User: How does this 66-residue minibinder sit on phosphoglycolate phosphatase from Gammaproteobacteria?

Target: MFKPRAVFFDLDGTLVDSVADMAFAVGKMLSHFDLPAPGIEKVSTWVGNGAQALINRALTNDMHGTADKALFDQAMPLFNRYYHENLALHSALYEHVEQTLQTLKNAGLALACITNKPEQFTEVLLENINIAQYFSLVVSGDTLPTKKPHPGPLLHAAQEFGVHIDECLMVGDSKSDIEAAKKAGCPVVALSYGYNHGENIRLHTPDITIDSLKDLPPLLSI

Starting design: VDFLLEYIKYLFDDDFDDDDADDNARFIVWAAKHNGYDDDDFKEALKEYPGFTDDDIEIMLEYYRR

Folding the sequences together gives this model.
Amino acid sequence: MFKPRAVFFDLDGTLVDSVADMAFAVGKMLSHFDLPAPGIEKVSTWVGNGAQALINRALTNDMHGTADKALFDQAMPLFNRYYHENLALHSALYEHVEQTLQTLKNAGLALACITNKPEQFTEVLLENINIAQYFSLVVSGDTLPTKKPHPGPLLHAAQEFGVHIDECLMVGDSKSDIEAAKKAGCPVVALSYGYNHGENIRLHTPDITIDSLKDLPPLLSI
Amino acid sequence: VDFLLEYIKYLFDDDFDDDDADDNARFIVWAAKHNGYDDDDFKEALKEYPGFTDDDIEIMLEYYRR
């Protein structure tokens, strides 16, 4: 049983099923360079490490690829434009997400969104899907000089809330969330349904794995 | 000051894994500047961590001054 004073949520793959809109933007970007669209399933294995990583993986068709700098510099503004123009078109909350956020907020917990997604997209997505009001802090992929799996975003959020990191709970869907939490000394609950690069999330040894956010409040002493 | 020392401990205590040293330094400097530490305040905070040598402190000050 966890006793948090603050709960930190990843966005893509945790709260919002957003990969369809990202895959559309990736496909449009790649078509500019006469490269084939990779499809939604492949793009889902590339998301979670920020926009630069996604663009590099798409341009190289390789999870570990880094594109030529000149090519990357041409591609990045195209991806940003296509994704911004189509942001949240097919993105939706996972089941029970808003109900869970409401329950935690009503229990008096401080809530933060901690995502590697760039600020410009994060803010618009949270507004369009109407969950921005639940978060008193949003840490985007470009808010700090470091992002998940570095523990900095979690340590920063704890400090902003005036709580110790062991009084926080990270909720995420990828190894980046689990690694960031472990390095910070923060407990972590993993979701089985998100985007973890095609791997079973349990392999990264979260404190607990759940299949739905409806199962989160029963784990808390609230 | 106390929060910087806690960050330094979280990032550097565990047998000082150098794999993340650059990221750790950049985050610590950002946190100091974000919270209004000037050069002298930052140097004094770094001195409170017994795990840093004088060379380590000078390296951190180089990050701050970039």

Expert: All structures and binding effects here are computed, not measured. Residues numbered above 66 belong to the target, and the others mentioned belong to the binder.

The binder's first helix lays Phe3, Tyr7, Tyr10 and Leu11 across a patch around Pro151, Leu155 and Gln159. Its second helix sets Phe27 and Trp30 against Leu144 and nearby residues, while Asn24 hydrogen-bonds to His150 and Asp20 forms a salt bridge with Lys183.

User: What does Y10A do?

Expert: Tyr10 rests against Leu155, Ile165 and Ala184. With alanine, computed binding goes up, making this the current lead. Ala10 touches only Leu155, so the contacts don't explain the gain; perhaps the ring fits awkwardly.

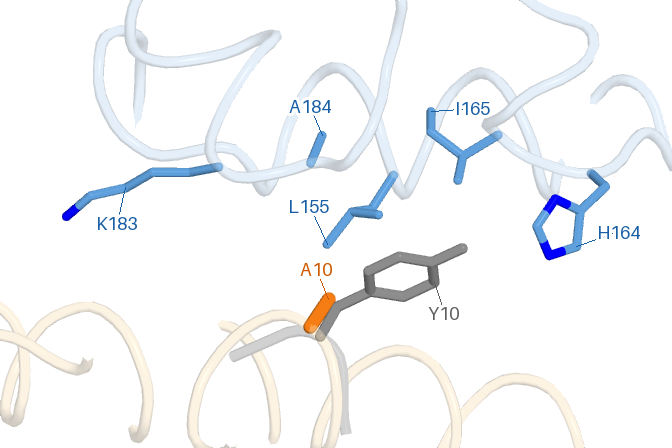
Y10A near Leu155, Ile165 and Ala184, with the old side chain gray, the new one orange and target residues blue. Only one of the repeated predictions is pictured each time, with dashes for its possible hydrogen bonds; the description keeps to bonds found in a majority of the models.

User: And Y7L?

Expert: Tyr7 lies against Leu155 and hydrogen-bonds to its backbone. The design underperforms the current lead in silico and is dropped. Leucine still touches Leu155 but lacks a hydroxyl for that bond. Despite gains elsewhere, Ala10 and Leu11 lose contacts, suggesting that the first helix shifts.

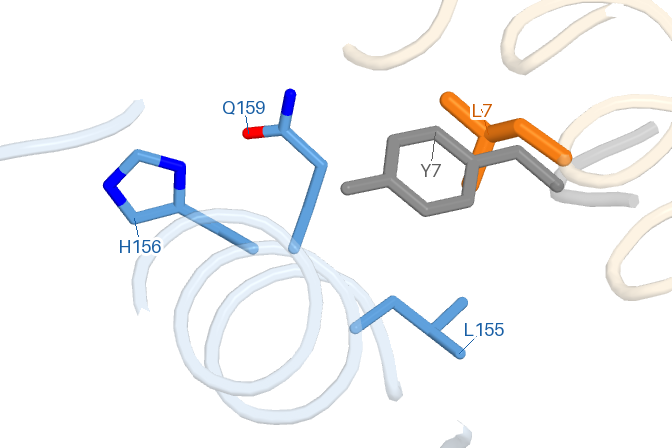
Y7L beside Leu155 and Gln159.

User: What about F3Y/Y7Q/D13G?

Expert: Phe3 touches Gln159, Tyr7 bonds to Leu155, and Asp13, in a loop, has no lasting target contact. This design outperforms the current lead in silico and replaces it. Tyr3 hydrogen-bonds to the backbones of Gly162 and Val163, Gln7 to Gln159, and His34 to Glu160. Tyrosine's hydroxyl plausibly anchors the helix, though no change is tested separately.

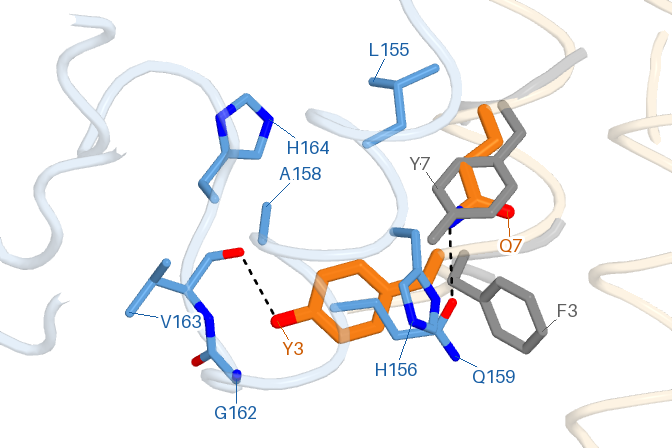
F3Y/Y7Q with Leu155, Gln159, Gly162 and Val163.

User: How does Y3N/L11H/N24S fare?

Expert: Tyr3 holds the Gly162 loop, Leu11 covers His150, Pro151 and Leu155, and Asn24 bonds to His150. Computed binding goes down sharply, and the current lead stays. No reliable placement emerges, so the cause is uncertain; shortening Tyr3 and making position 11 polar could both contribute.

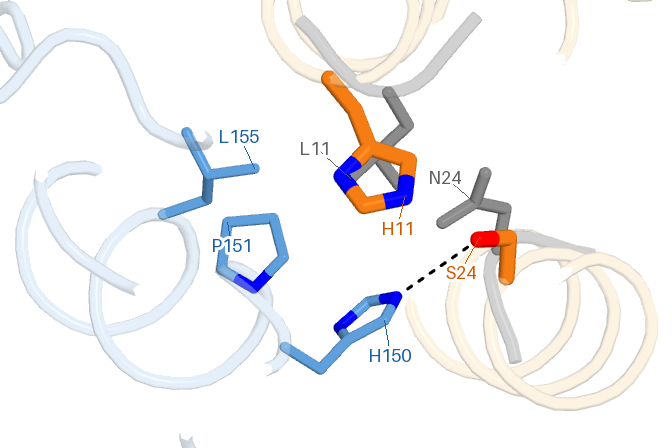
L11H/N24S near His150, Pro151 and Leu155.

User: What happens with L11F/D23E/F27L?

Expert: Leu11 sits by Pro151, Asp23 meets Thr146 and His150, and Phe27 spans His150, Gly152, Leu155 and His156. The design underperforms heavily in silico and is set aside. Its position on the target is uncertain. Swapping aromatic and branched shapes may spoil the fit even though both positions stay hydrophobic.

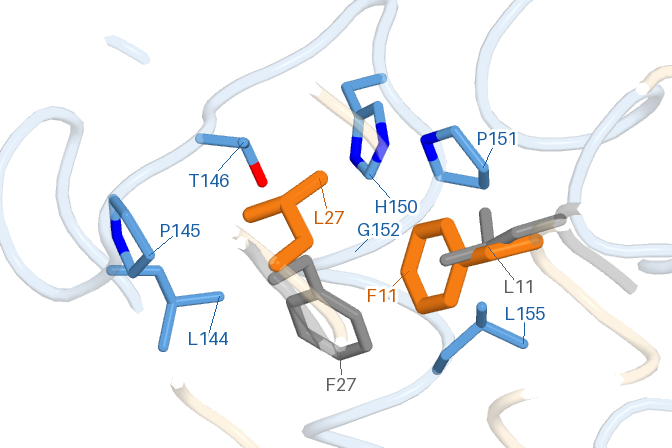
L11F/F27L laid onto the earlier design's pose, near His150, Pro151, Gly152 and Leu155.

User: And W30L alone?

Expert: Trp30 lies against Leu144, Pro145 and His156. Computed binding goes down steeply, so tryptophan stays. The binder can no longer be placed with confidence, probably because leucine cannot span the surface that the broad indole ring covers.

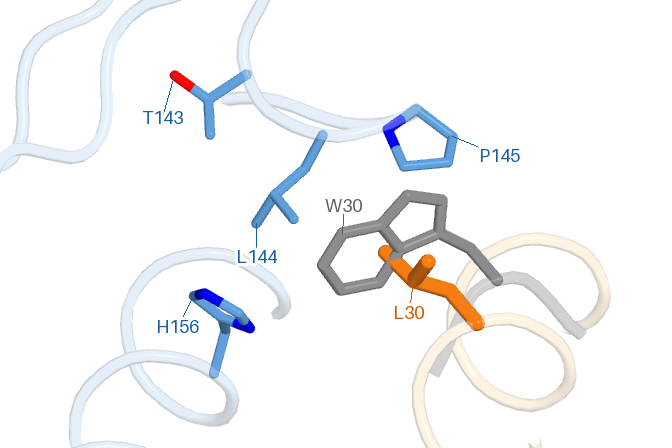
W30L beside Leu144, Pro145 and His156.

User: What comes of Q7M/A10Y/D38S?

Expert: Gln7 bonds to Gln159 and, like Ala10, touches Leu155; the loop residue Asp38 has no steady partner. In silico, the design underperforms by a wide margin and is dropped. Met7 keeps only Leu155, Tyr10 reaches Ile165 again, and Tyr3 loses its backbone bonds. The added hydrophobic contact seems not to repay the lost hydrogen bonds.

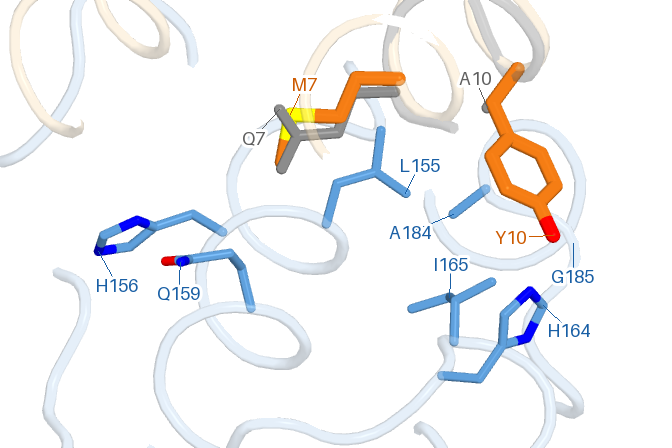
Q7M/A10Y near Leu155, Gln159 and Ile165.

User: How about A10V/R26K/E48K?

Expert: Ala10 touches Leu155, Arg26 rests on Pro145 and bonds to its backbone, and Glu48, in the third helix, makes no stable contact. Computed binding goes up, and this becomes the current lead. Val10 adds Ala184, Lys26 keeps Pro145 without the bond, and Lys48 finds no partner. Valine may fill the space without crowding it, but either lysine could also contribute.

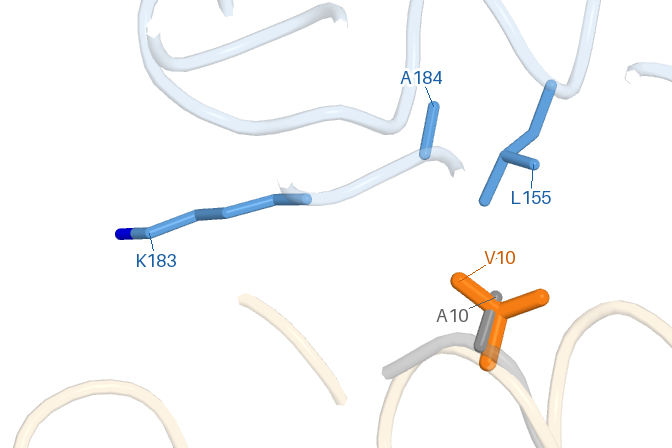
A10V beside Leu155 and Ala184.

User: What does D18T/K26A/N35L do?

Expert: Along the second helix, Asp18 has no regular contact, Lys26 meets Pro145, and Asn35 hydrogen-bonds to Gln159. The design greatly underperforms in silico and is not kept. Thr18 remains unengaged and Ala26 still touches Pro145. Leu35 touches Gln159 but cannot bond to it, Gln7 loses its own bond there, and Tyr3 packs less against Val163. Leaving Gln159 without these polar partners may be the cost.

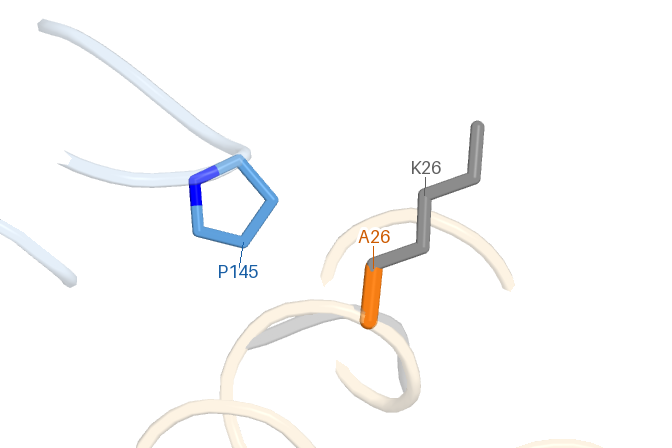
K26A next to Pro145.

User: And V1G/L11V/D23E?

Expert: Val1, at the binder's tip, touches His164; Leu11 covers His150, Pro151 and Leu155; Asp23 meets Thr146 and His150. Computed binding goes down, leaving the current lead in place. Glu23 keeps its neighbours, but Gly1 loses His164, Val11 hardly reaches its patch, and Tyr3's backbone bonds disappear. The shorter side chains probably loosen the first helix.

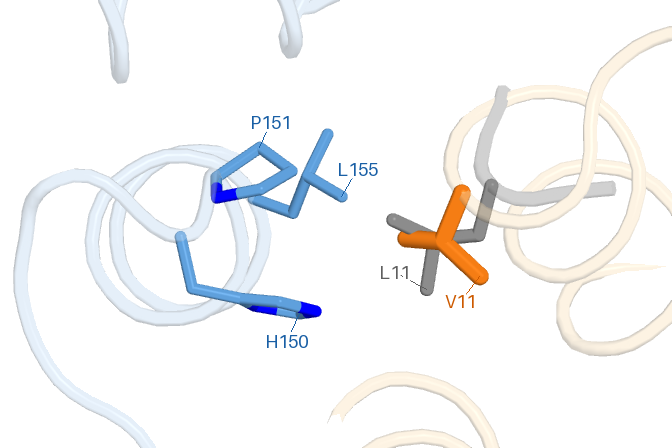
L11V facing His150, Pro151 and Leu155.

User: What about D23S?

Expert: Asp23 leans on Thr146 and His150. Computed binding is essentially unchanged, and the current lead keeps aspartate. Serine only grazes those residues, which suggests that this contact contributes little.

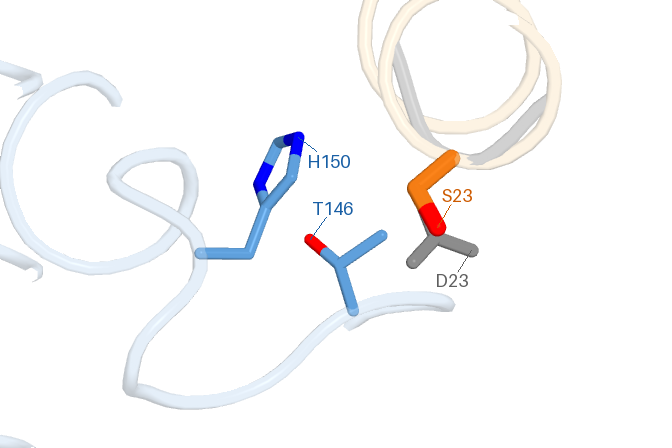
D23S beside Thr146 and His150.

User: How does Q7R/V10I/H34K compare?

Expert: Gln7 bonds to Gln159, Val10 touches Leu155 and Ala184, and His34 rests on His156 while bonding to Glu160. The design underperforms severely in silico and is discarded. Arg7 bonds to the Leu155 backbone instead, Ile10 keeps valine's partners, and Lys34 retains only His156. Tyr3 loses its backbone bonds too, so a disrupted polar network is a likely cause.

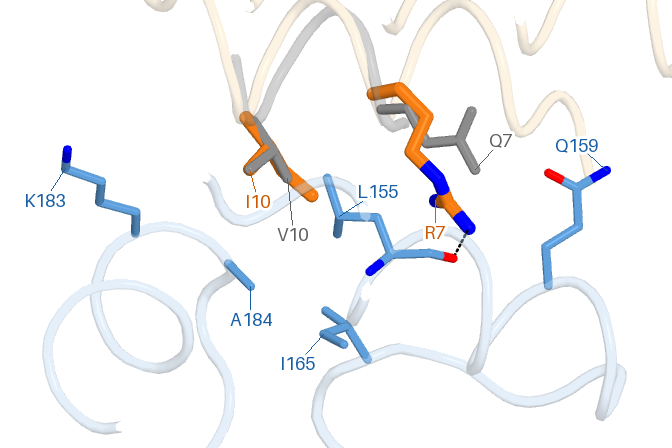
Q7R/V10I near Leu155, Gln159 and Ala184.

User: What happens with N24Q?

Expert: Asn24 hydrogen-bonds to His150. With glutamine, computed binding goes down a long way, so asparagine stays. No dependable bound arrangement appears. Both residues carry an amide, so the extra methylene presumably misplaces it or crowds the site.

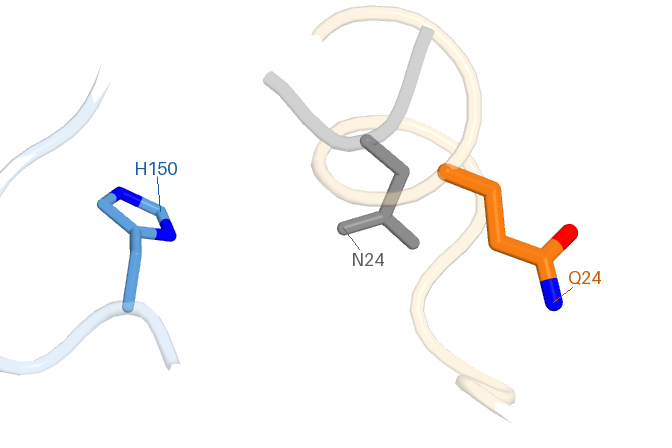
N24Q next to His150.

User: And V1T/N24S/N35Y?

Expert: Val1 touches His164, Asn24 bonds to His150, and Asn35 to Gln159. This design strongly underperforms in silico, and the current lead stands. Ser24 still bonds to His150, Tyr35 bonds to His156 and Glu160, and Asp17 gains a salt bridge with Lys183. However, the His164 contact, position 35's bond to Gln159 and Tyr3's backbone bonds vanish, and those losses apparently outweigh the gains.

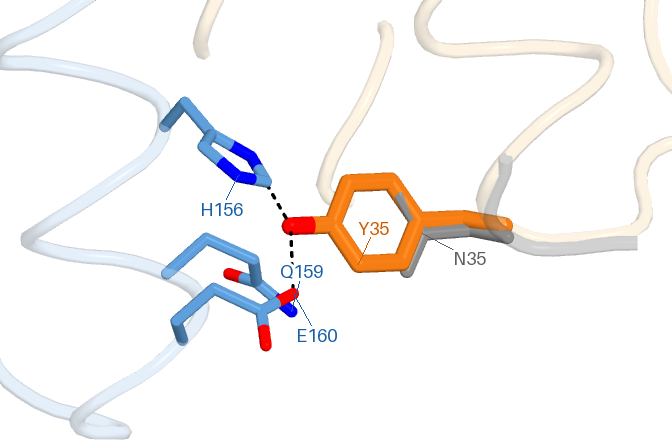
N35Y among His156, Gln159 and Glu160.

User: What does V1T/Q7W/H34R do?

Expert: Val1 meets His164, Gln7 bonds to Gln159, and His34 engages His156 and Glu160. Computed binding goes down, and the changes are not kept. Trp7 covers Leu155 and Gln159 without a hydrogen bond, Arg34 forms a salt bridge with Glu160, and Thr1 has no lasting contact. Tyr3 loses Gly162 and Phe27 loses His156, perhaps because the larger side chains nudge the binder aside.

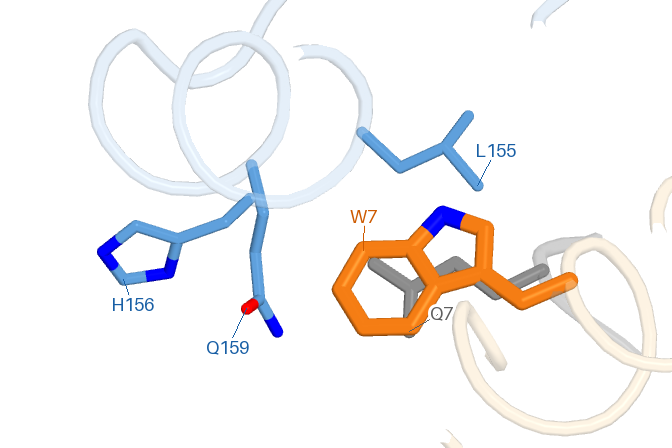
Q7W near Leu155, His156 and Gln159.

User: Which design comes out on top?

Expert: The current lead, carrying F3Y/Y7Q/Y10V/D13G/R26K/E48K, far outperforms the start in silico, and its interface is predicted with confidence.

Final design: VDYLLEQIKVLFGDDFDDDDADDNAKFIVWAAKHNGYDDDDFKEALKKYPGFTDDDIEIMLEYYRR

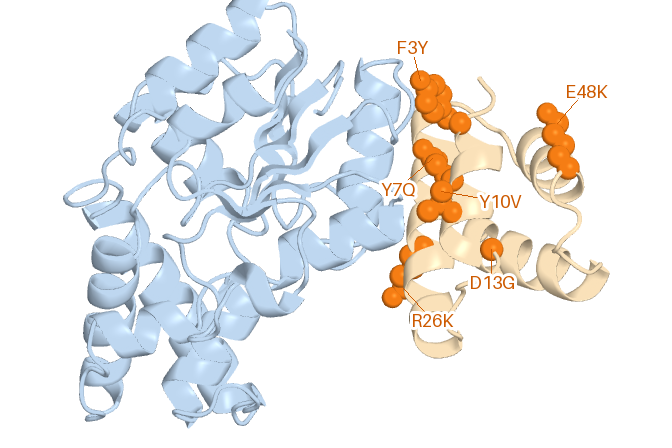
The final complex, with the target pale blue, the binder pale orange and side chains that differ from the start as orange spheres.

User: So what does this target want from a binder?

Expert: The predictions favor a hydrophobic centre with closely fitted hydrogen bonds around it. Leu11 and Phe27 cover the patch around His150 and Leu155, Trp30 supplies a broad ring over Leu144, Pro145 and His156, and Asn24 offers His150 a short amide. Single changes support Trp30 and Asn24, while the case for Leu11 and Phe27 rests on combined changes.

At the rim, they favor Tyr3 bonding to the Gly162 and Val163 backbones, amides at positions 7 and 35 for Gln159, and His34 for Glu160, again judging from combinations. Position 10 suits a small residue such as alanine or valine, and position 23 tolerates serine.

They disfavor leucine at 7 or 30, tyrosine at 10 and a longer amide at 24. They also argue against adding contacts at the expense of Tyr3's backbone bonds, whose loss repeatedly accompanies weaker computed binding.